The target is a bacterial transcriptional regulator of the Rrf2 family. The site is a largely helical patch in which lysines and arginines surround a few hydrophobic side chains, and the design facing it is a 77-residue minibinder.

Target sequence: MKLITKETDYAVRALANLAKDGALLKNAKLISIKEKIPYPFLRKILRKFKEKKYIETKKGINGGIRLIKNPKKINITDVIELFQGRIELSSCMFRKKLCANRKTCVLRKKIIGIEDTVIQKFKNITIHDLVRGKGGRDEKKDN

Starting binder: SRLVDKLTEEQIEQMKFYFGNELVMEWKDENGLGDDIDEDSDDFKRLFKRGEEIFDYLAEMGKDEYLQKILDFINQQ

Structure prediction before any mutation:
């Protein structure tokens, strides 16, 4: 089981790229090449972002894509849930079954607690944090 | 010398990726496929490999004017 799917990884790369240059319109085919995201998958990802109002698009020769949602308010849990659903570390059996006995119920509760911890950790990582100069070194300011 | 001899490894990878994208998009259109293409499928992998071969062929044949236009597009930022 992978915690972050390939599609979610692509989605995070695309958002970080769009966040790097602020409100500039960017070419989707160029994002595809620079971020090594196959173009048909990028189109699917961008359609989802447009539907959820993360980006806007303009058609035509001077068109493009730009991020309209504040990258400080887009966390990794948001992107995971958008593309792969709720974060689950155990099989749906643990989440959907009634506890059969005391020991099984205790284990299930501990797994749910771990899931909540993972969710909270990802909520503390934003797209803004991944833009160069913030995600690649200590949060102390270097000048 | 040829254009390919002046490219960095990253630029070669980007140009190969460009051709892979073009082939997959053409294949998708020819087969009426939507956005639900499986990147791990043998067809997808084959088409991207074919894109690398097209780049290698065009570079070997000295199609530098055409390749330069693609490079110019890639270098926009």
């Amino acid at each position: 089981m992978k915690l972050i799917t390939k599609e979610t990884d692509y989605a995070v790369r695309a958002l970080a790229n769009l966040a790097k240059d602020g409100a500039l319109l960017k070419n989707a085919k160029l994002i595809s090449i620079k971020e090594k995201i196959p173009y048909p998958f990028l189109r699917k990802i961008l359609r989802k972002f447009k539907e959820k109002k993360y980006i806007e698009t303009k058609k035509g020769i001077n068109g493009g894509i730009r991020l309209i949602k504040n990258p400080k308010k887009i966390n990794i849990t948001d992107v995971i849930e958008l593309f792969q659903g709720r974060i689950e570390l155990s099989s749906c059996m643990f989440r959907k079954k009634l506890c059969a006995n005391r020991k099984t119920c205790v284990l299930r509760k501990k797994i749910i607690g771990i899931e909540d911890t993972v969710i909270q950790k990802f909520k503390n990582i934003t797209i803004h944090d991944l833009v160069r100069g913030k995600g690649g070194r200590d949060e102390k300011k270097d000048n | 010398s040829r254009l390919v001899d002046k490219l960095t490894e990253e630029q070669i990878e980007q140009m190969k990726f460009y051709f892979g994208n073009e082939l997959v998009m053409e294949w998708k259109d020819e087969n009426g496929l939507g956005d639900d293409i499986d990147e791990d499928s043998d067809d997808f992998k084959r088409l991207f490999k074919r894109g690398e071969e097209i780049f290698d062929y065009l570079a070997e044949m000295g199609k530098d004017e055409y390749l330069q236009k693609i490079l110019d597009f890639i270098n926009q930022q």

All structures and binding effects here come from modeling, and none has been checked by experiment.

At the start, the binder's first helix lays F17 across the target's S32, I33 and K36 to P38, while N21 hydrogen-bonds to the target's S32 and Y39 backbone. The following binder loop, carrying D35, E39 and D40, reaches target residues including K6, Y10, K44 and R47. The binder's third helix adds F73 and I74. Each mutant is built on, and compared with, the best design so far, which I call the current lead. Substitutions always refer to the binder.

The first mutant combines D40E in the loop with F73L in the third helix, and it is predicted to bind more weakly. E40 keeps the salt bridge to the target's K6. The F73 ring, however, rests against the target's N27, K29 and L30, whereas leucine only grazes L30. That lost coverage is the likelier cause, although the pair does not separate the two effects.

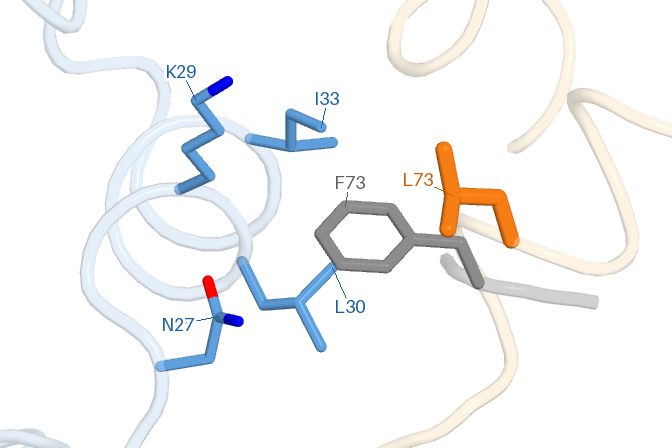
F73L near the target's N27, K29, L30 and I33, with the old side chain gray, the new one orange and target residues blue. These views use one predicted model apiece and draw its polar contacts as dashes; the discussion ignores those that don't recur across predictions.

F73E on its own is also expected to be a weaker binder. Glutamate might seem a natural partner for the target's K29, but it forms no salt bridge and hardly reaches L30. The binder's E22 loses its own bridge to K29 as well. This spot appears to favor a broad nonpolar surface over added charge.

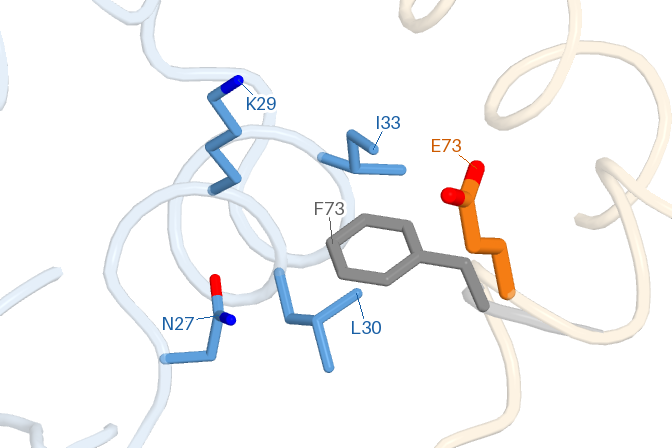
F73E beside the target's N27, K29, L30 and I33.

With E39P in the loop, predicted binding is improved, and this mutant becomes the current lead. Glutamate forms a salt bridge with the target's K6, hydrogen-bonds to Y10 and lies against Y10, P38 and F41; proline keeps only the F41 contact. Nearby, the binder's D35 gains a bridge to the target's R43 but leaves K44. Proline restricts the backbone, so it may settle the loop in a useful shape that outweighs the lost contacts.

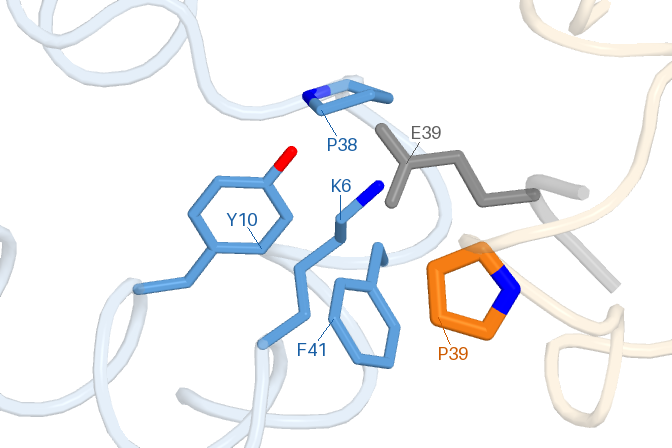
E39P with the target's K6, Y10, P38 and F41.

Another loop substitution, D35Y, is predicted to diminish binding sharply. In the current lead, the aspartate pairs with two target arginines, R43 and R47, and a neutral tyrosine cannot supply that charge. The mutant has no reliable bound structure, so its contacts cannot be read.

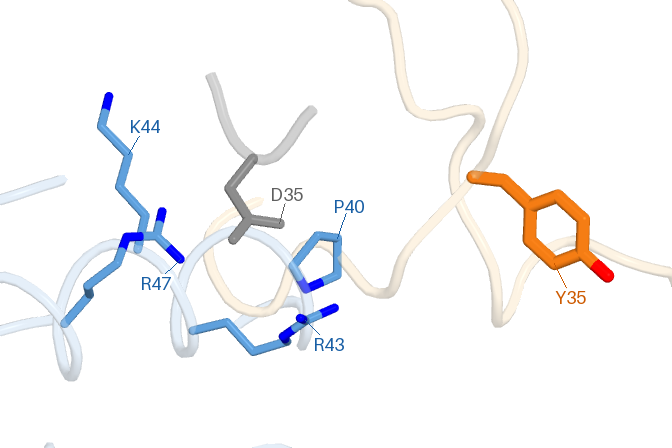
D35Y laid onto the earlier design's pose, by the target's P40, R43, K44 and R47.

Pairing D35Y with D40E gives what is expected to be a much weaker binder, again without a trustworthy placement on the target. D40E preserves the charge that faces the target's K6, but it does not make up for D35Y, which causes a large predicted drop alone.

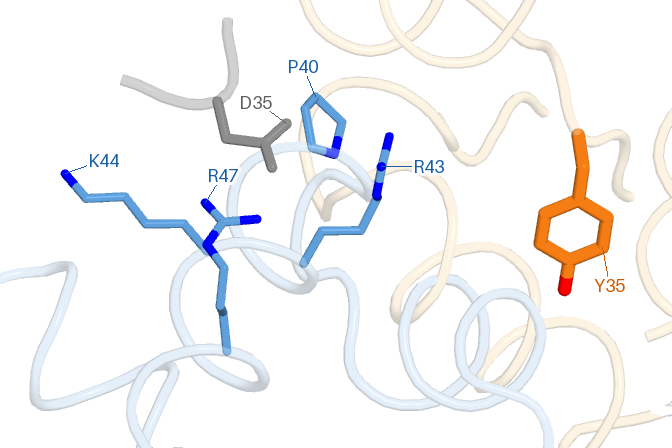
D35Y overlaid on the earlier pose, with the target's P40, R43, K44 and R47.

The loop mutant P39E plus D40E is predicted to bind more weakly than the current lead. E39 recovers its bonds to the target's K6 and Y10, while E40 still bridges to K6 but no longer nestles against it. Losing the proline or lengthening residue 40 could be responsible. Either way, restoring polar contacts does not guarantee a better prediction.

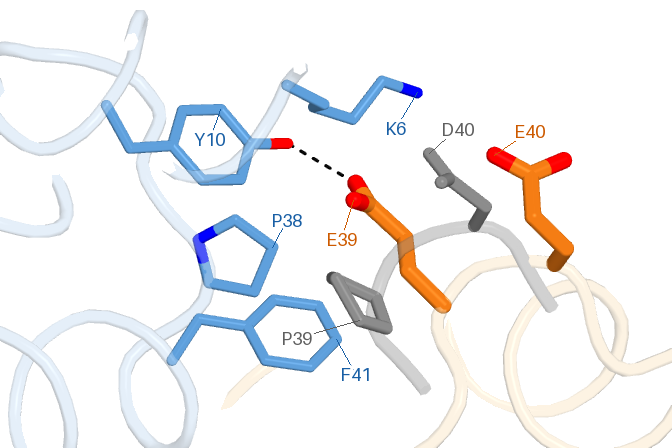
P39E and D40E near the target's K6, Y10, P38 and F41.

For N21M in the first helix together with F73S in the third, predicted binding is greatly reduced, and no dependable complex emerges. Methionine cannot reproduce the asparagine's hydrogen bonds to the target's S32 and Y39 backbone, and serine is too small to cover K29 and L30. Both losses plausibly matter, but their shares are unknown.

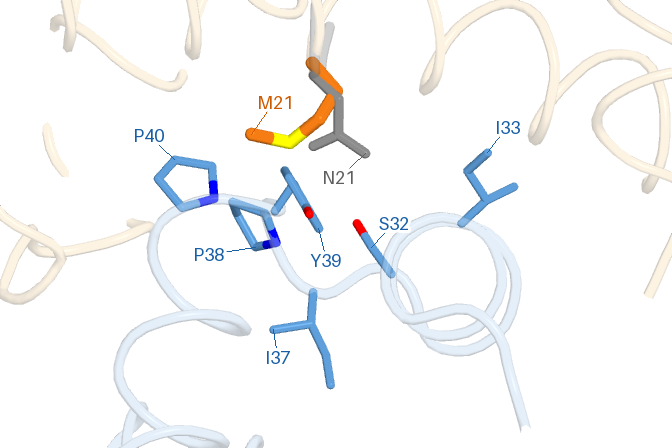
N21M laid onto the earlier pose, among the target's S32, I33 and I37 to P40.

Combining K28N in the first helix with P39E is predicted to boost binding, so this mutant takes over as the current lead. K28 lies against the target's P40, with its positive charge close to the target's R43. Asparagine only brushes P40 and removes that clash of charges. E39 regains its hydrogen bond to the target's Y10, and the binder's D35 now touches P40 and K44 while bridging both arginines. Since P39E restores the original residue, K28N is the only difference from the start, and relief of repulsion is a reasonable explanation for its benefit.

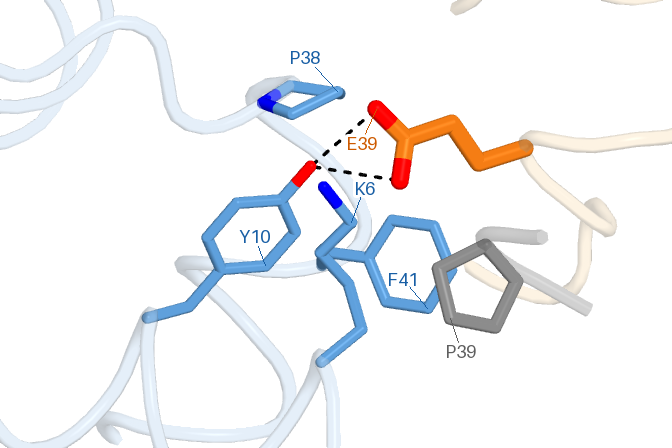
P39E against the target's K6, Y10, P38 and F41.

On this new background, D35Y is predicted to bind far more weakly. This time there is a structure to interpret: tyrosine leans on the target's R43 and hydrogen-bonds to it, but both salt bridges and the contacts with P40 and K44 disappear. A neutral hydrogen bond seems a poor trade for charge pairing.

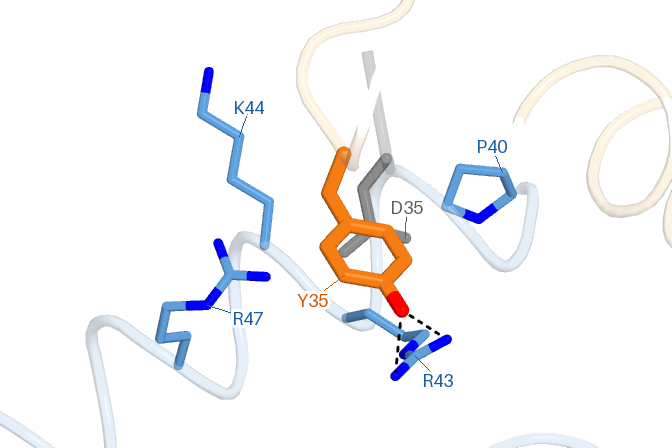
D35Y facing the target's P40, R43, K44 and R47.

D35Y accompanied by Q77N, at the binder's C-terminus, is likewise expected to be a much weaker binder. Residue 77 just skims the target's L30 in either form. The tyrosine looks well placed here, touching the target's P40, R43, K44 and R47 and hydrogen-bonding to both arginines. That even this falls short suggests the missing charge matters more than the fit.

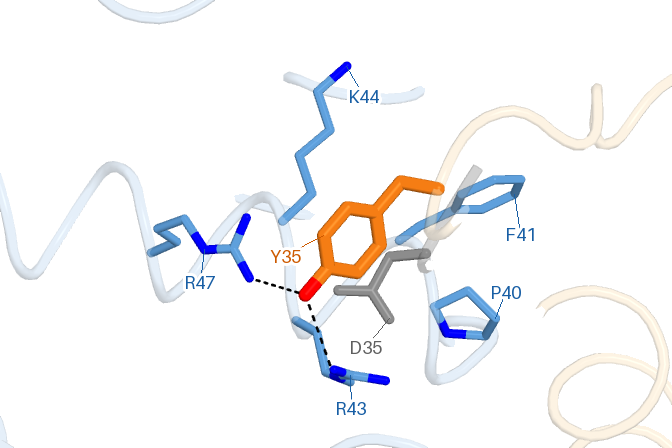
D35Y among the target's P40, F41, R43, K44 and R47.

When D35Y and D40E are applied to the current lead, predicted binding is strongly reduced. Residue 40 now has no lasting target contact as either acid. Y35 touches the target's P40 and hydrogen-bonds to R43 but leaves R47 behind, so the lost salt bridges are again the probable cause.

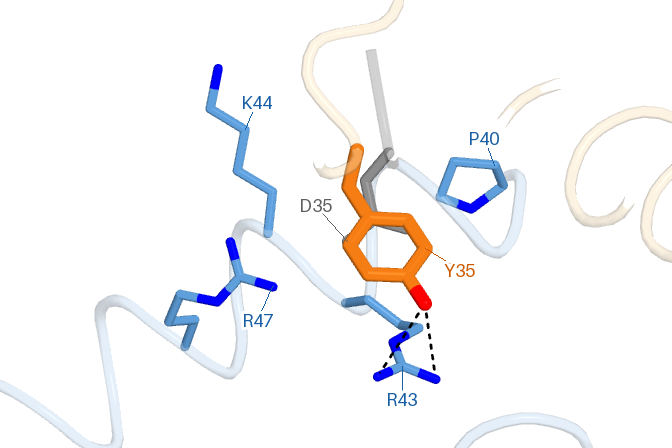
D35Y alongside the target's P40, R43, K44 and R47.

With Q14Y in the first helix, predicted binding is essentially unchanged, and the current lead stays. Tyrosine keeps the glutamine's contact with the target's I33 and extends to K34, while the binder's I74 loses its contact with I33. The gain and loss may simply cancel.

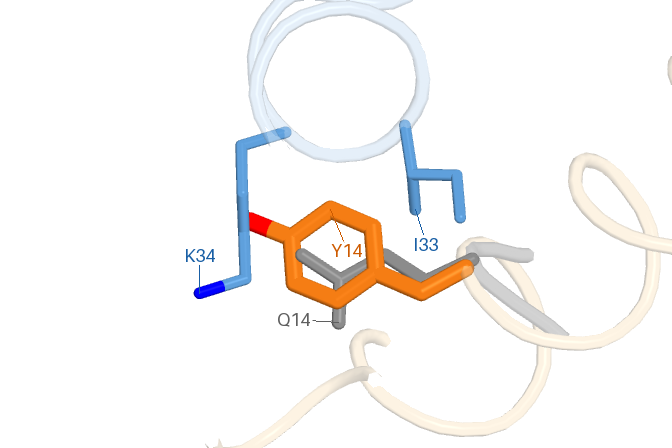
Q14Y next to the target's I33 and K34.

Two loop substitutions, G32D and D35Y, together are predicted to diminish binding. Y35 lies against the target's R43, K44 and R47 without salt bridges, and the binder's D36 loses its bridge to K44. Residue 32 makes no steady contact before or after. The drop is smaller than for D35Y alone, perhaps because D32 returns some negative charge to the loop.

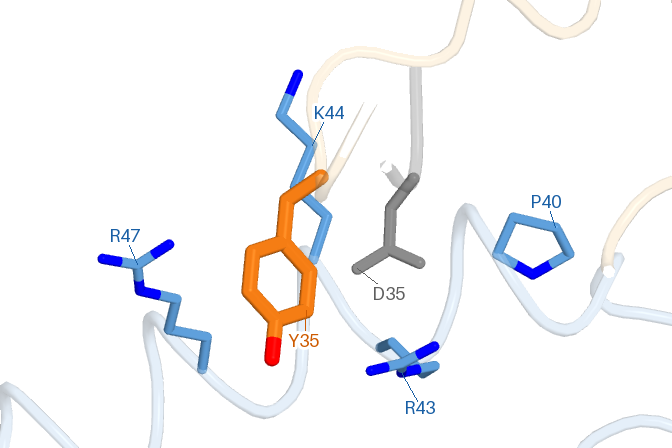
D35Y near the target's P40, R43, K44 and R47.

M25W in the first helix, combined with D35I, is predicted to bind much more weakly. Tryptophan keeps the methionine's contacts with the target's Y39 and P40 and adds R43, but I35 has no stable contact with the target at all. Losing the aspartate is the likely problem, which leaves the merit of W25 unresolved.

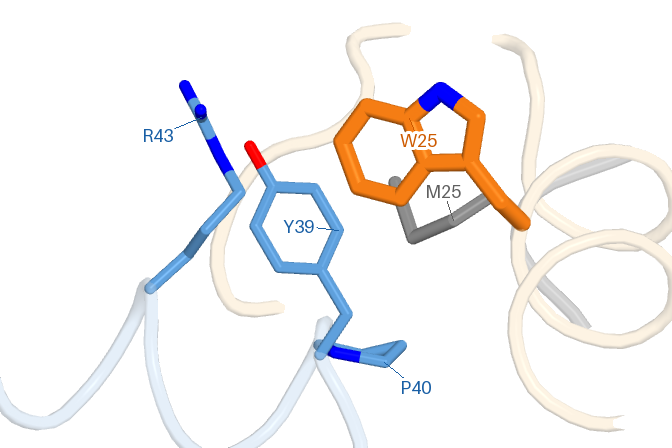
M25W with the target's Y39, P40 and R43.

E10R, early in the first helix, is expected to be a far weaker binder. Neither side chain touches the target consistently, so contacts do not explain the result. Reversing a charge near such a basic surface could add longer-range repulsion, or it could unsettle the binder's own helix.

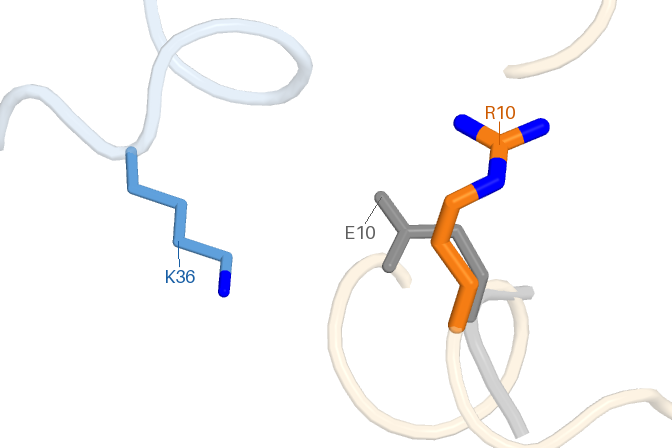
E10R and the target's K36.

D35Q is predicted to diminish binding substantially. Glutamine is polar and much less bulky than tyrosine, yet it makes only glancing contact with the target's K44 and R47 and cannot form either salt bridge. The binder also loses D36's bridge to K44 and F73's contact with N27. Polarity without charge appears insufficient at position 35.

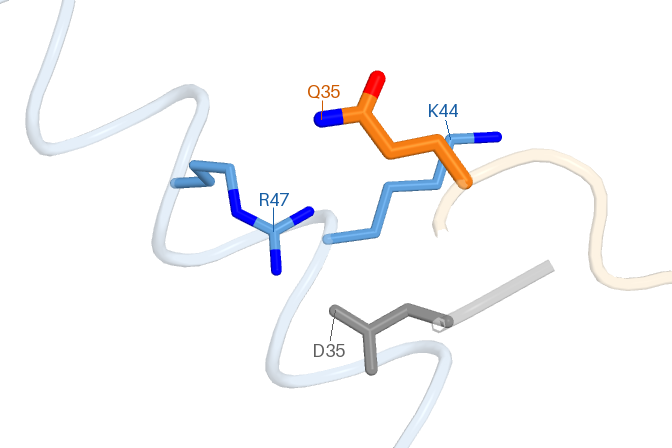
D35Q by the target's K44 and R47, with the old binder laid onto the new pose.

For F73I in the third helix, predicted binding is reduced. Isoleucine is hydrophobic, but like leucine and glutamate it scarcely meets the target's L30 and gives up N27 and K29. The reach and flat face of the ring seem to be what count.

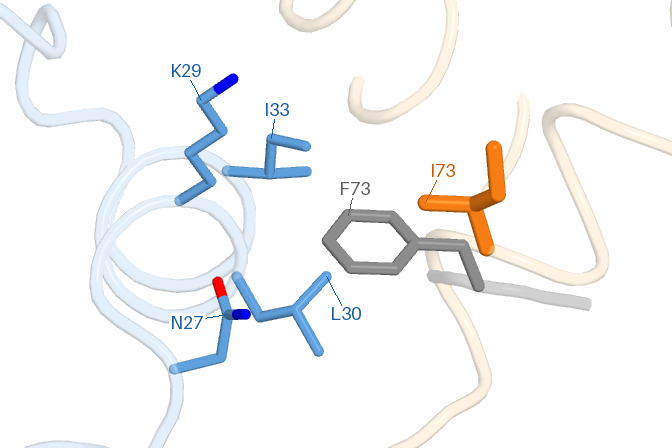
F73I beside the target's N27, K29, L30 and I33.

Y18F in the first helix plus E39K in the loop is predicted to bind far more weakly, with no credible bound arrangement. Y18F retains a ring that could still meet the target's I33. E39K replaces the hydrogen-bond partner of the target's Y10 and puts a positive charge near K6. I suspect the lysine, although neither substitution is tested alone.

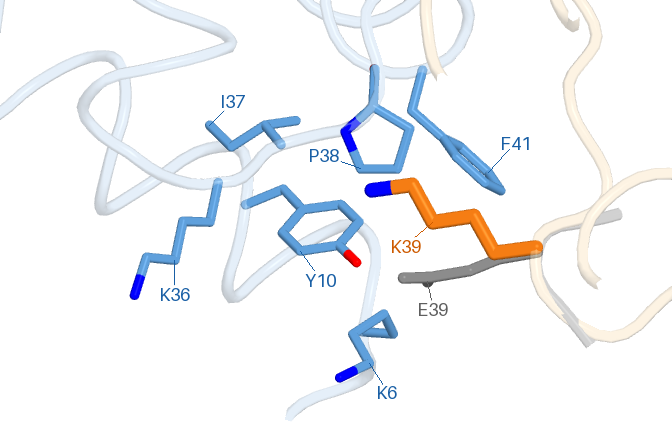
E39K laid onto the earlier pose, near the target's K6, Y10, K36 to P38 and F41.

The best design overall is the one from K28N plus P39E, which amounts to the starting binder with just K28N. It is expected to be a much stronger binder than the start, and its interface is modeled with confidence.

Final binder: SRLVDKLTEEQIEQMKFYFGNELVMEWNDENGLGDDIDEDSDDFKRLFKRGEEIFDYLAEMGKDEYLQKILDFINQQ

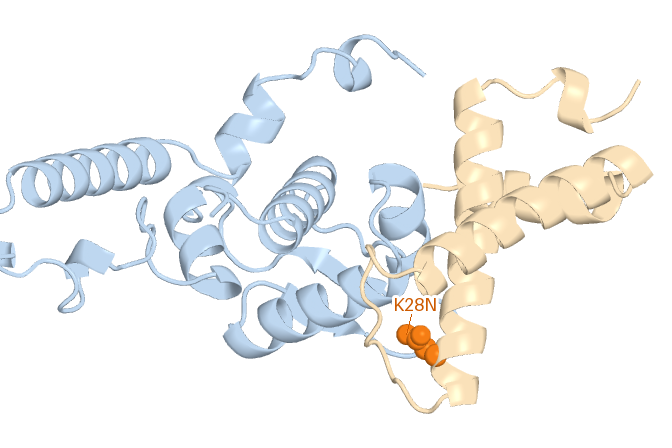
The final complex, with the target pale blue, the binder pale orange and the side chain that differs from the start as orange spheres.

For this target, the predictions favor a binder that covers the nonpolar patches and meets the basic residues with acids. The clearest preference is for aspartate at binder position 35, paired with the target's R43 and R47; tyrosine and glutamine are poor replacements. Phenylalanine is favored at 73, spanning the target's N27, K29 and L30, and neutral asparagine is preferred to lysine at 28. Position 39 accommodates glutamate or proline, and 14 accepts glutamine or tyrosine.

The rest of the modeled interface rests on the binder's F17, Y18, V24, M25, I37, F44 and I74 around the target's I33 and P38 to P40, on the hydrogen bonds of N21, and on salt bridges from E13, E22 and D36. These positions are not varied individually, so their importance is inferred from the structure. The predictions argue against removing the charge at 35, shrinking the side chain at 73, or placing positive residues at 10, 28 and probably 39.